Engineering an antibody Fv against the brevican Link domain

The target is a Link domain of human brevican core protein, a proteoglycan of the brain's extracellular matrix.

Target sequence: VVFLYREGSARYAFSFSGAQEACARIGAHIATPEQLYAAYLGGYEQCDAGWLSDQTVRYPIQTPREACYGDMDGFPGVRNYGVVDPDDLYDVYCYA

Starting Fv: VH: EVTLKESGPALVKPTQTLTLTCTFSGFSLSTPGVKVGWIRQPPGKALEWLANIDGKDNKEYNPSLKNRLTISKDTSKNQVVLTMTNMDPVDTATYYCARDRLQTFDVWGQGTMVTVSS VL: DIQMTQSPSSLSASVGDRVTITCLASEDIYYELAWYQQKPGKAPKLLIYAADYLASGVPSRFSGSGSGTDYTLTISSLQPEDFATYYCQQDFYLPLTFGGGTKVEIK

Modelled complex:
Amino acid sequence: VVFLYREGSARYAFSFSGAQEACARIGAHIATPEQLYAAYLGGYEQCDAGWLSDQTVRYPIQTPREACYGDMDGFPGVRNYGVVDPDDLYDVYCYA
Amino acid sequence: EVTLKESGPALVKPTQTLTLTCTFSGFSLSTPGVKVGWIRQPPGKALEWLANIDGKDNKEYNPSLKNRLTISKDTSKNQVVLTMTNMDPVDTATYYCARDRLQTFDVWGQGTMVTVSS
Amino acid sequence: DIQMTQSPSSLSASVGDRVTITCLASEDIYYELAWYQQKPGKAPKLLIYAADYLASGVPSRFSGSGSGTDYTLTISSLQPEDFATYYCQQDFYLPLTFGGGTKVEIK
């Protein structure tokens, strides 16, 4: 199961390496893009940018809205920021 | 109206560095999820993605060309600049810049033909 | 890198024909596929994204379909302005990669 993970109340607190370690601390693994897309196709919705195992940052939107990567012409989808600087800070998607 | 326009030299000698500028209007790189990318097309051949840049200065490069490419931006001028080192005749192509939304190029510039020859 | 193989590389068709172009990805790309149209001397134009969503202003005779590794662009009734080269592009994996193109010519 794919889930967004934070430690404490801090949003966007992990570097890429920190994200991998964070998932491991709770007995999970950083999610792959394939796992996130499978969850999205099954209805998963989360308006939070998170690290995936390929050093991309993505998030699944079922209901387009301005606060979640714009409305993208009213279409749902997985928002993909592409590969980002591993020292930038985001949340993480973990897989258990 | 969203537009992009490429500018730079039409002729470059082998080993020289190519610098191309994309000047765009009608959108901002500060808009979340918006990038500008560069794509090239040798005469009569398929498209090849080169690089993207977003408003947070995140950059993606085609790994086959990564050591030759640099992409940068000047947000105040609505410009994105691509530099490609050590040009060779095989790099002769039309170079396009395009707006990237979610890794899909929805608006393209007209392209600029760059010929690499002695 | 994900290879995108288009077939056929070219075809000849008459106005009014139904035209089908295929794009095969070397791995599952989870519907993250775009189609572009390019006329001689012009920049590509986005037709379809996410496998089956029509871009704004694109005529309804264009449609996309597919899943997994196999994707198809269909033109239900070819028009004179549709003679062009068509490219697919996957955006699930980096680097972004394009197919080799399919040239649609007048018969």
């Amino acid at each position: 199961v794919v889930f967004l993970y934070r430690e404490g109340s801090a949003r966007y607190a992990f570097s890429f390496s920190g994200a991998q370690e964070a998932c491991a601390r709770i007995g999970a693994h950083i999610a792959t893009p394939e796992q996130l897309y499978a969850a999205y196709l099954g209805g998963y919705e989360q308006c939070d940018a998170g690290w995936l195992s390929d050093q991309t940052v993505r998030y699944p939107i079922q209901t387009p809205r301005e606060a979640c990567y714009g409305d993208m012409d009213g279409f749902p989808g997985v928002r993909n920021y592409g590969v980002v600087d591993p020292d930038d800070l985001y949340d993480v998607y973990c897989y258990a | 109206e969203v537009t992009l326009k490429e500018s730079g030299p039409a002729l470059v000698k082998p080993t020289q560095t190519l610098t191309l500028t994309c000047t765009f209007s009608g959108f901002s790189l500060s808009t979340p999820g918006v990038k500008v990318g560069w794509i090239r097309q040798p005469p009569g051949k398929a498209l090849e993605w080169l690089a993207n840049i977003d408003g947070k200065d995140n950059k993606e490069y085609n790994p086959s060309l990564k050591n030759r490419l640099t992409i940068s931006k000047d947000t105040s001028k609505n410009q994105v600049v691509l530099t490609m080192t050590n040009m060779d005749p095989v790099d002769t192509a039309t170079y396009y810049c395009a707006r990237d939304r979610l890794q899909t190029f929805d608006v393209w510039g007209q392209g600029t033909m760059v010929t690499v020859s002695s | 890198d994900i290879q995108m193989t288009q077939s056929p590389s070219s075809l000849s068709a008459s106005v009014g024909d139904r035209v089908t172009i295929t794009c095969l990805a070397s791995e599952d790309i989870y519907y993250e596929l775009a189609w572009y149209q390019q006329k001689p001397g012009k920049a590509p134009k986005l037709l379809i994204y996410a496998a089956d969503y029509l871009a704004s202003g694109v005529p309804s005779r264009f449609s996309g379909s597919g899943s997994g590794t196999d994707y198809t662009l269909t033109i239900s009734s070819l028009q004179p302005e549709d003679f062009a080269t068509y490219y697919c592009q996957q955006d699930f994996y980096l680097p972004l990669t394009f197919g080799g193109g399919t040239k649609v010519e007048i018969k």

The site combines a helical stretch bearing P33, E34, Y37 and L41 with strands and loops that include R58 and much of the segment from Y69 to Y90. At the outset, VL covers the helical stretch and reaches F75 and V83, while VH lies against residues from Y69 to D85.

Antibody residues are labelled VH or VL and numbered sequentially along each chain; residues without a chain label belong to brevican. All structures and outcomes here come from computation, not from binding experiments. Each variant is built from and compared with the incumbent, the best design so far.

1. With VH E60→H in CDR-H2, predicted affinity is essentially unchanged. Histidine preserves the hydrogen bond to the V83 backbone and adds packing against that residue. Elsewhere, gains such as a VH K56 salt bridge to D88 may be offset by VH L102 leaving M72 and R79. The starting design remains the incumbent.

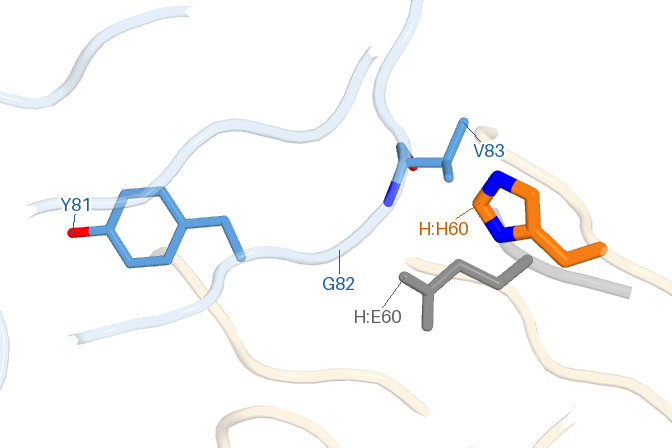
VH E60→H beside target Y81, G82 and V83, with the old side chain gray, the new one orange and target residues blue. These views use one predicted model apiece and draw its polar contacts as dashes; a bond that most other predictions lack is treated as absent in the text.

2. Combining VL E32→D, VL Y53→V and VL F92→Q, one in each light-chain CDR, makes predicted binding far weaker. In the incumbent, VL E32 rests against Y37, VL Y53 against F75, and VL F92 against P33, E34 and Y37. The variant cannot be placed reliably on the target. Loss of aromatic packing is a plausible cause, but no single mutation can be blamed, and all are discarded.

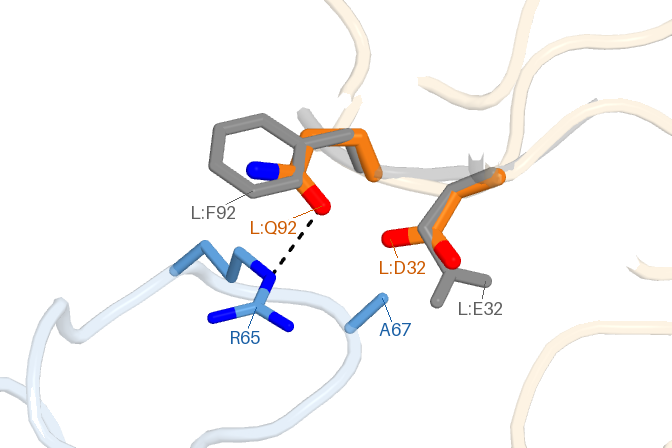
VL F92→Q and VL E32→D with target R65 and A67, the old binder superimposed on the new pose.

3. Predicted affinity falls with VL L94→I in CDR-L3. Leucine sits against V83, whereas isoleucine only grazes it. The two are equal in size, so branching nearer the backbone probably spoils the fit. Leucine stays.

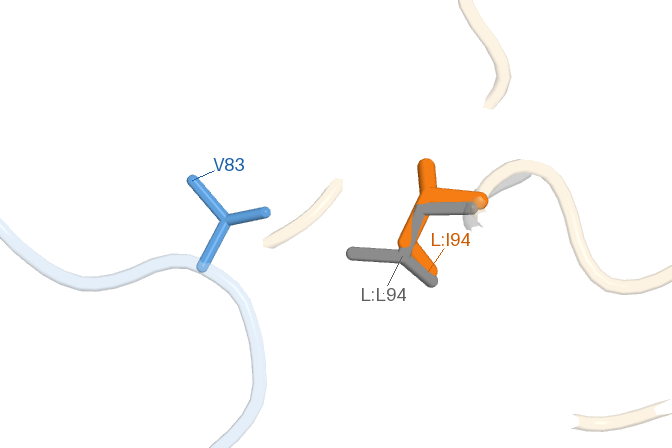
VL L94→I beside target V83.

4. VH K56→Y in CDR-H2 sharply lowers predicted affinity. Lysine makes only glancing contact with Y90, and the variant has no dependable modelled pose. So marginal a contact does not explain the fall. The incumbent stands.

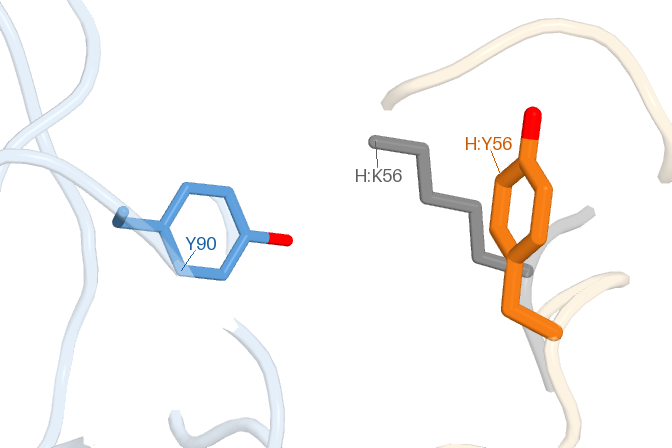
VH K56→Y with target Y90.

5. Pairing VH T104→I in CDR-H3 with VL Y30→F in CDR-L1 makes predicted binding much stronger. VL F30 lies against E34 and Y37 as tyrosine does, so that packing needs no hydroxyl. Neither side chain at VH 104 makes lasting contact with brevican, although framework residue VL Y49 gains a hydrogen bond to the M72 backbone. An indirect adjustment of the loops is possible, but the contributions cannot be separated. Both mutations enter the new incumbent.

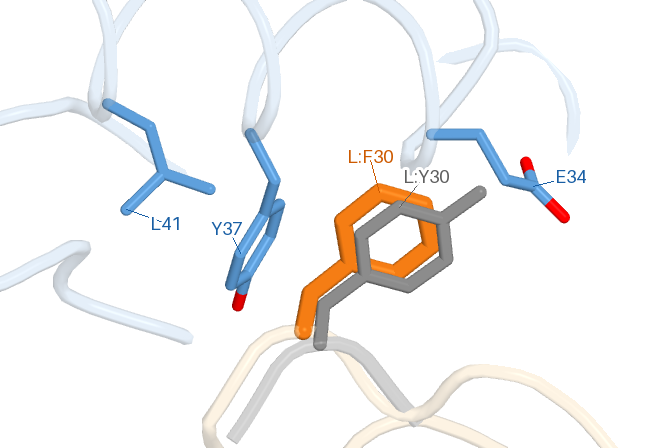
VL Y30→F beside target E34, Y37 and L41.

6. With VH N58→V in CDR-H2, predicted affinity falls steeply. Asparagine contacts V84 and hydrogen-bonds to the D85 backbone; valine touches V83 and D85 but has no polar side-chain group. The bonds from VH K35 to the Y81 backbone and VH E60 to the V83 backbone also disappear, as VH K35 switches to V83. Asparagine appears to hold this region in register, and it is retained.

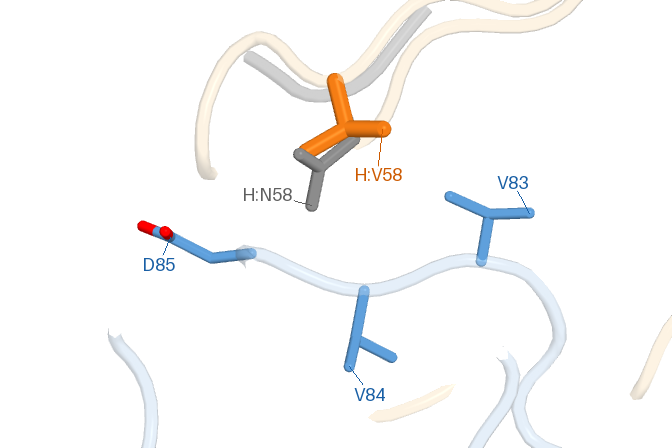
VH N58→V with target V83, V84 and D85, the old binder superimposed on the new pose.

7. VL Y53→V in CDR-L2 and VL F92→V in CDR-L3 together weaken predicted binding. VL V53 no longer reaches F75 and P76. VL V92 keeps the contact with Y37 and the backbone hydrogen bond to R58, but loses P33 and E34. Valine seems too small to replace a ring at one or both positions, and neither mutation is kept.

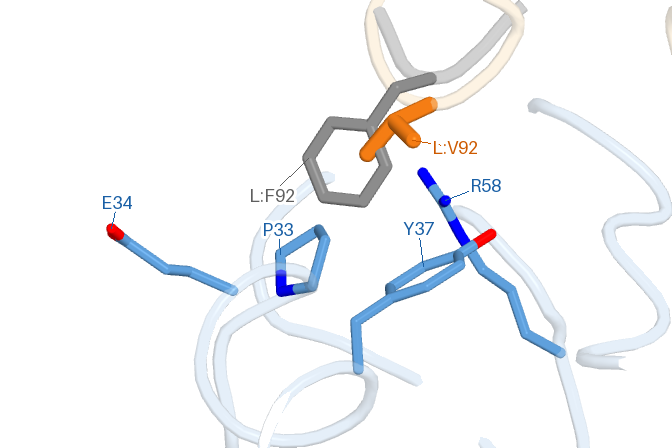
VL F92→V among target P33, E34, Y37 and R58.

8. Next, VH R101→L and VH L102→Y in CDR-H3 join VL Y93→L in CDR-L3, and predicted affinity rises. VH Y102 retains packing with M72, R79, N80 and Y81, and hydrogen-bonds to the backbone of Y69, a residue that leucine only packs against. VH L101 gives up arginine's now marginal contact with Y69, while VL L93 trades a hydrogen bond to E34 for nonpolar contact with P33. Tyrosine's ring and hydroxyl may suit its mixed surroundings, but the credit belongs to the set, which is carried forward whole.

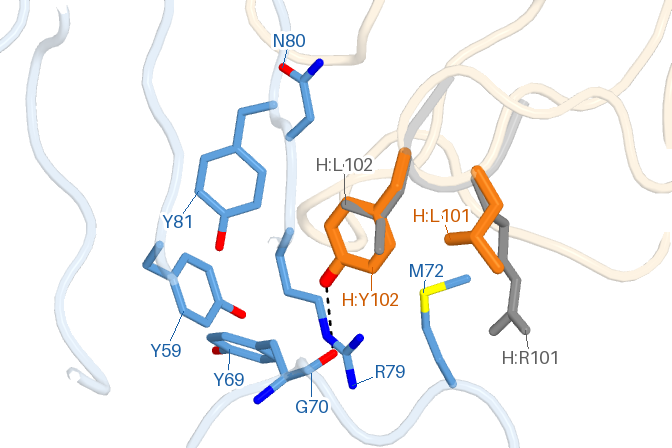
VH L102→Y and VH R101→L with target residues including Y69, M72, R79, N80 and Y81.

9. VH K56→Y, made in this new background, leaves predicted binding about the same. Lysine brushes D88 and Y90, whereas tyrosine finds no stable partner. The contrast with variant 4 suggests that the mutation's effect depends on the surrounding sequence. It is not adopted.

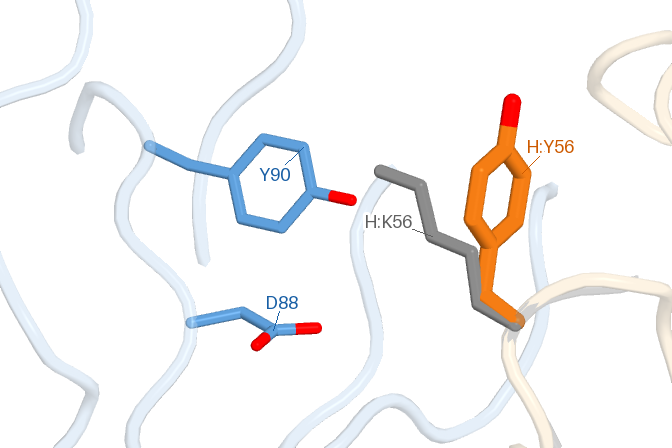
VH K56→Y with target D88 and Y90.

10. After VH E60→D in CDR-H2, predicted binding is weaker. Aspartate has the same charge but is one methylene shorter, and the hydrogen bond to the V83 backbone is lost. Since histidine serves in variant 1, reach probably matters more than charge. Glutamate remains.

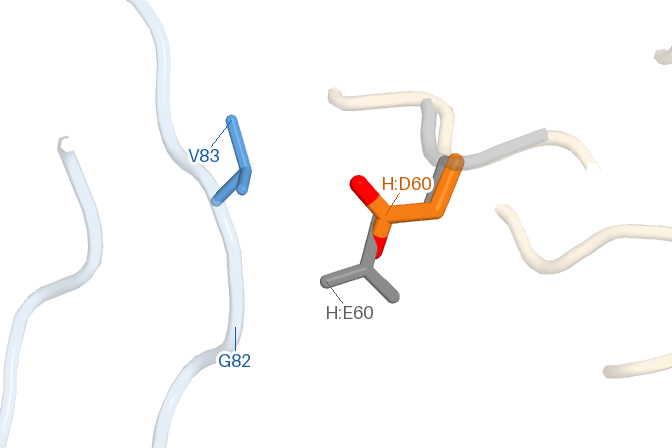
VH E60→D beside target G82 and V83.

11. The combination of VH E60→Q in CDR-H2, VL Y31→L in CDR-L1 and VL A55→M in CDR-L2 leaves predicted affinity level. VH Q60 only skims Y81, G82 and V83, VL L31 loosens the contact with L41, and VL 55 still has no consistent target partner. The V83 hydrogen bond thus seems dispensable when side-chain length is preserved, unless the other mutations compensate. The incumbent is unchanged.

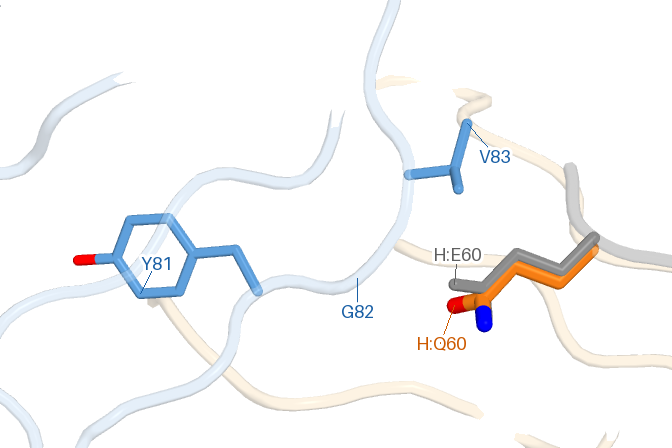
VH E60→Q beside target Y81, G82 and V83.

12. VH K35→M in CDR-H1 has little effect on predicted affinity. Methionine cannot reproduce lysine's hydrogen bond to the Y81 backbone, but new bonds link VH K56 to Y90, VH Y102 to Y59 and VL Y49 to D73. These may balance the loss. Lysine is kept.

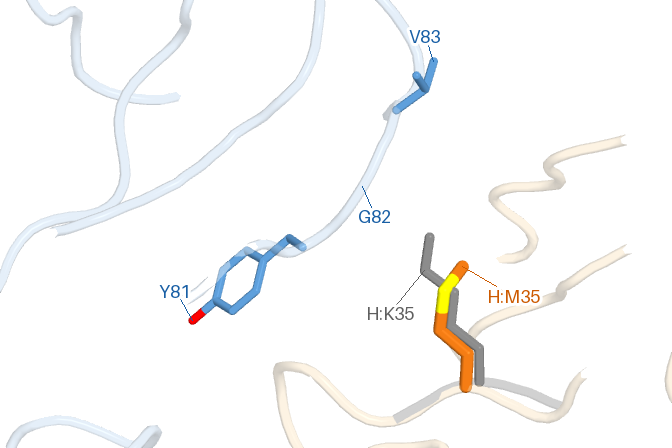
VH K35→M beside target Y81, G82 and V83.

13. With VH D100→N in CDR-H3, predicted binding is stronger. Neither residue steadily touches brevican. VL Y49 gains a hydrogen bond to D73, but that bond also appears in variants 9, 10 and 12 without a net benefit. Removing a negative charge may instead help the loop's conformation or its approach to an aspartate-rich site. This variant becomes the incumbent.

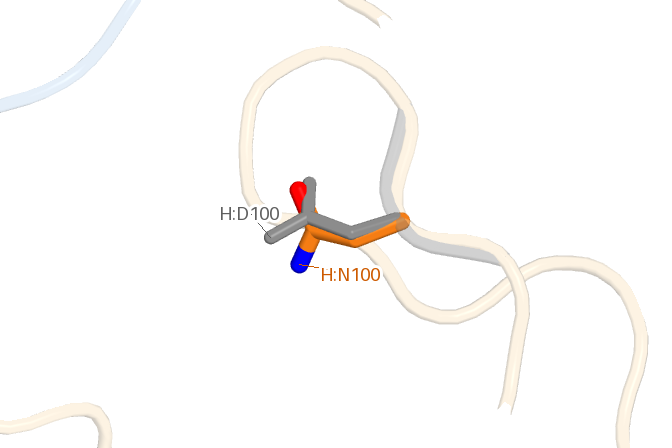
VH D100→N, with no target residue near enough to be drawn.

14. When VH K35→L in CDR-H1 accompanies VL D91→L and VL F92→W in CDR-L3, predicted affinity drops greatly. The mutations affect the VH K35 bond to Y81, the faint contact of VL D91 with N80, and the VL F92 packing against the helical stretch. No trustworthy pose emerges, so crowding by tryptophan is only a conjecture. Variant 12 suggests that losing lysine's bond is not the whole cause. The set is discarded.

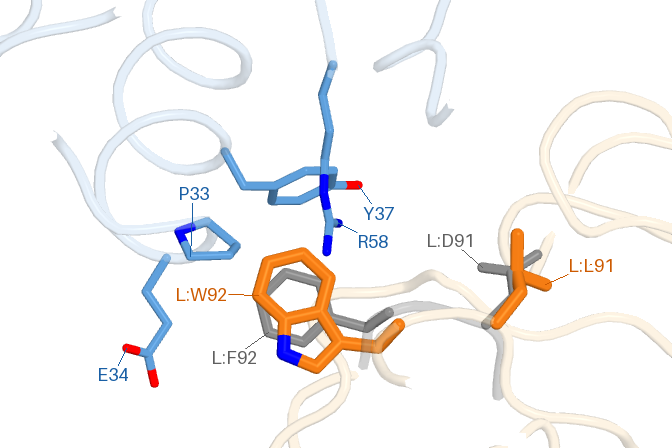
VL F92→W and VL D91→L with target P33, E34, Y37 and R58.

The best design overall is variant 13. It carries VH D100→N, VH R101→L, VH L102→Y, VH T104→I, VL Y30→F and VL Y93→L. Its interface is confidently modelled, and its predicted binding is far stronger than that of the starting Fv.

Final Fv: VH: EVTLKESGPALVKPTQTLTLTCTFSGFSLSTPGVKVGWIRQPPGKALEWLANIDGKDNKEYNPSLKNRLTISKDTSKNQVVLTMTNMDPVDTATYYCARNLYQIFDVWGQGTMVTVSS VL: DIQMTQSPSSLSASVGDRVTITCLASEDIFYELAWYQQKPGKAPKLLIYAADYLASGVPSRFSGSGSGTDYTLTISSLQPEDFATYYCQQDFLLPLTFGGGTKVEIK

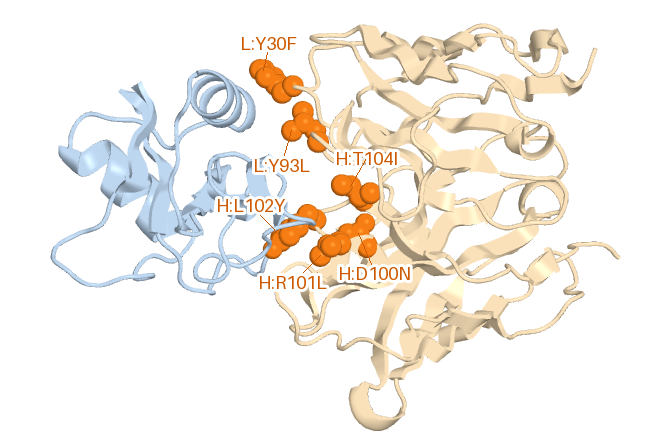
The final complex, with the target pale blue, the binder pale orange and side chains that differ from the start as orange spheres.

Against this target, the predictions favor broad aromatic and nonpolar packing. VL F30, VL Y31, VL F92 and VL L93 cover the helical stretch, while VL L94 meets V83. VL Y49 and VL Y53 engage the loop around F75 with both packing and hydrogen bonds, and VH Y102 lies against G70, M72 and R79 to Y81. The preferred CDR-H3 has neutral asparagine at VH 100, along with hydrophobic residues at VH 101 and VH 104 that are tested only in combinations.

Along the target backbone from V83 to D85, the predictions favor a hydrogen-bonding side chain at VH 58 and one with enough reach at VH 60. They disfavor valine at VH 58, aspartate at VH 60, isoleucine at VL 94, and removing the rings at VL 53 and VL 92 together. Tyrosine at VH 56 is neutral at best.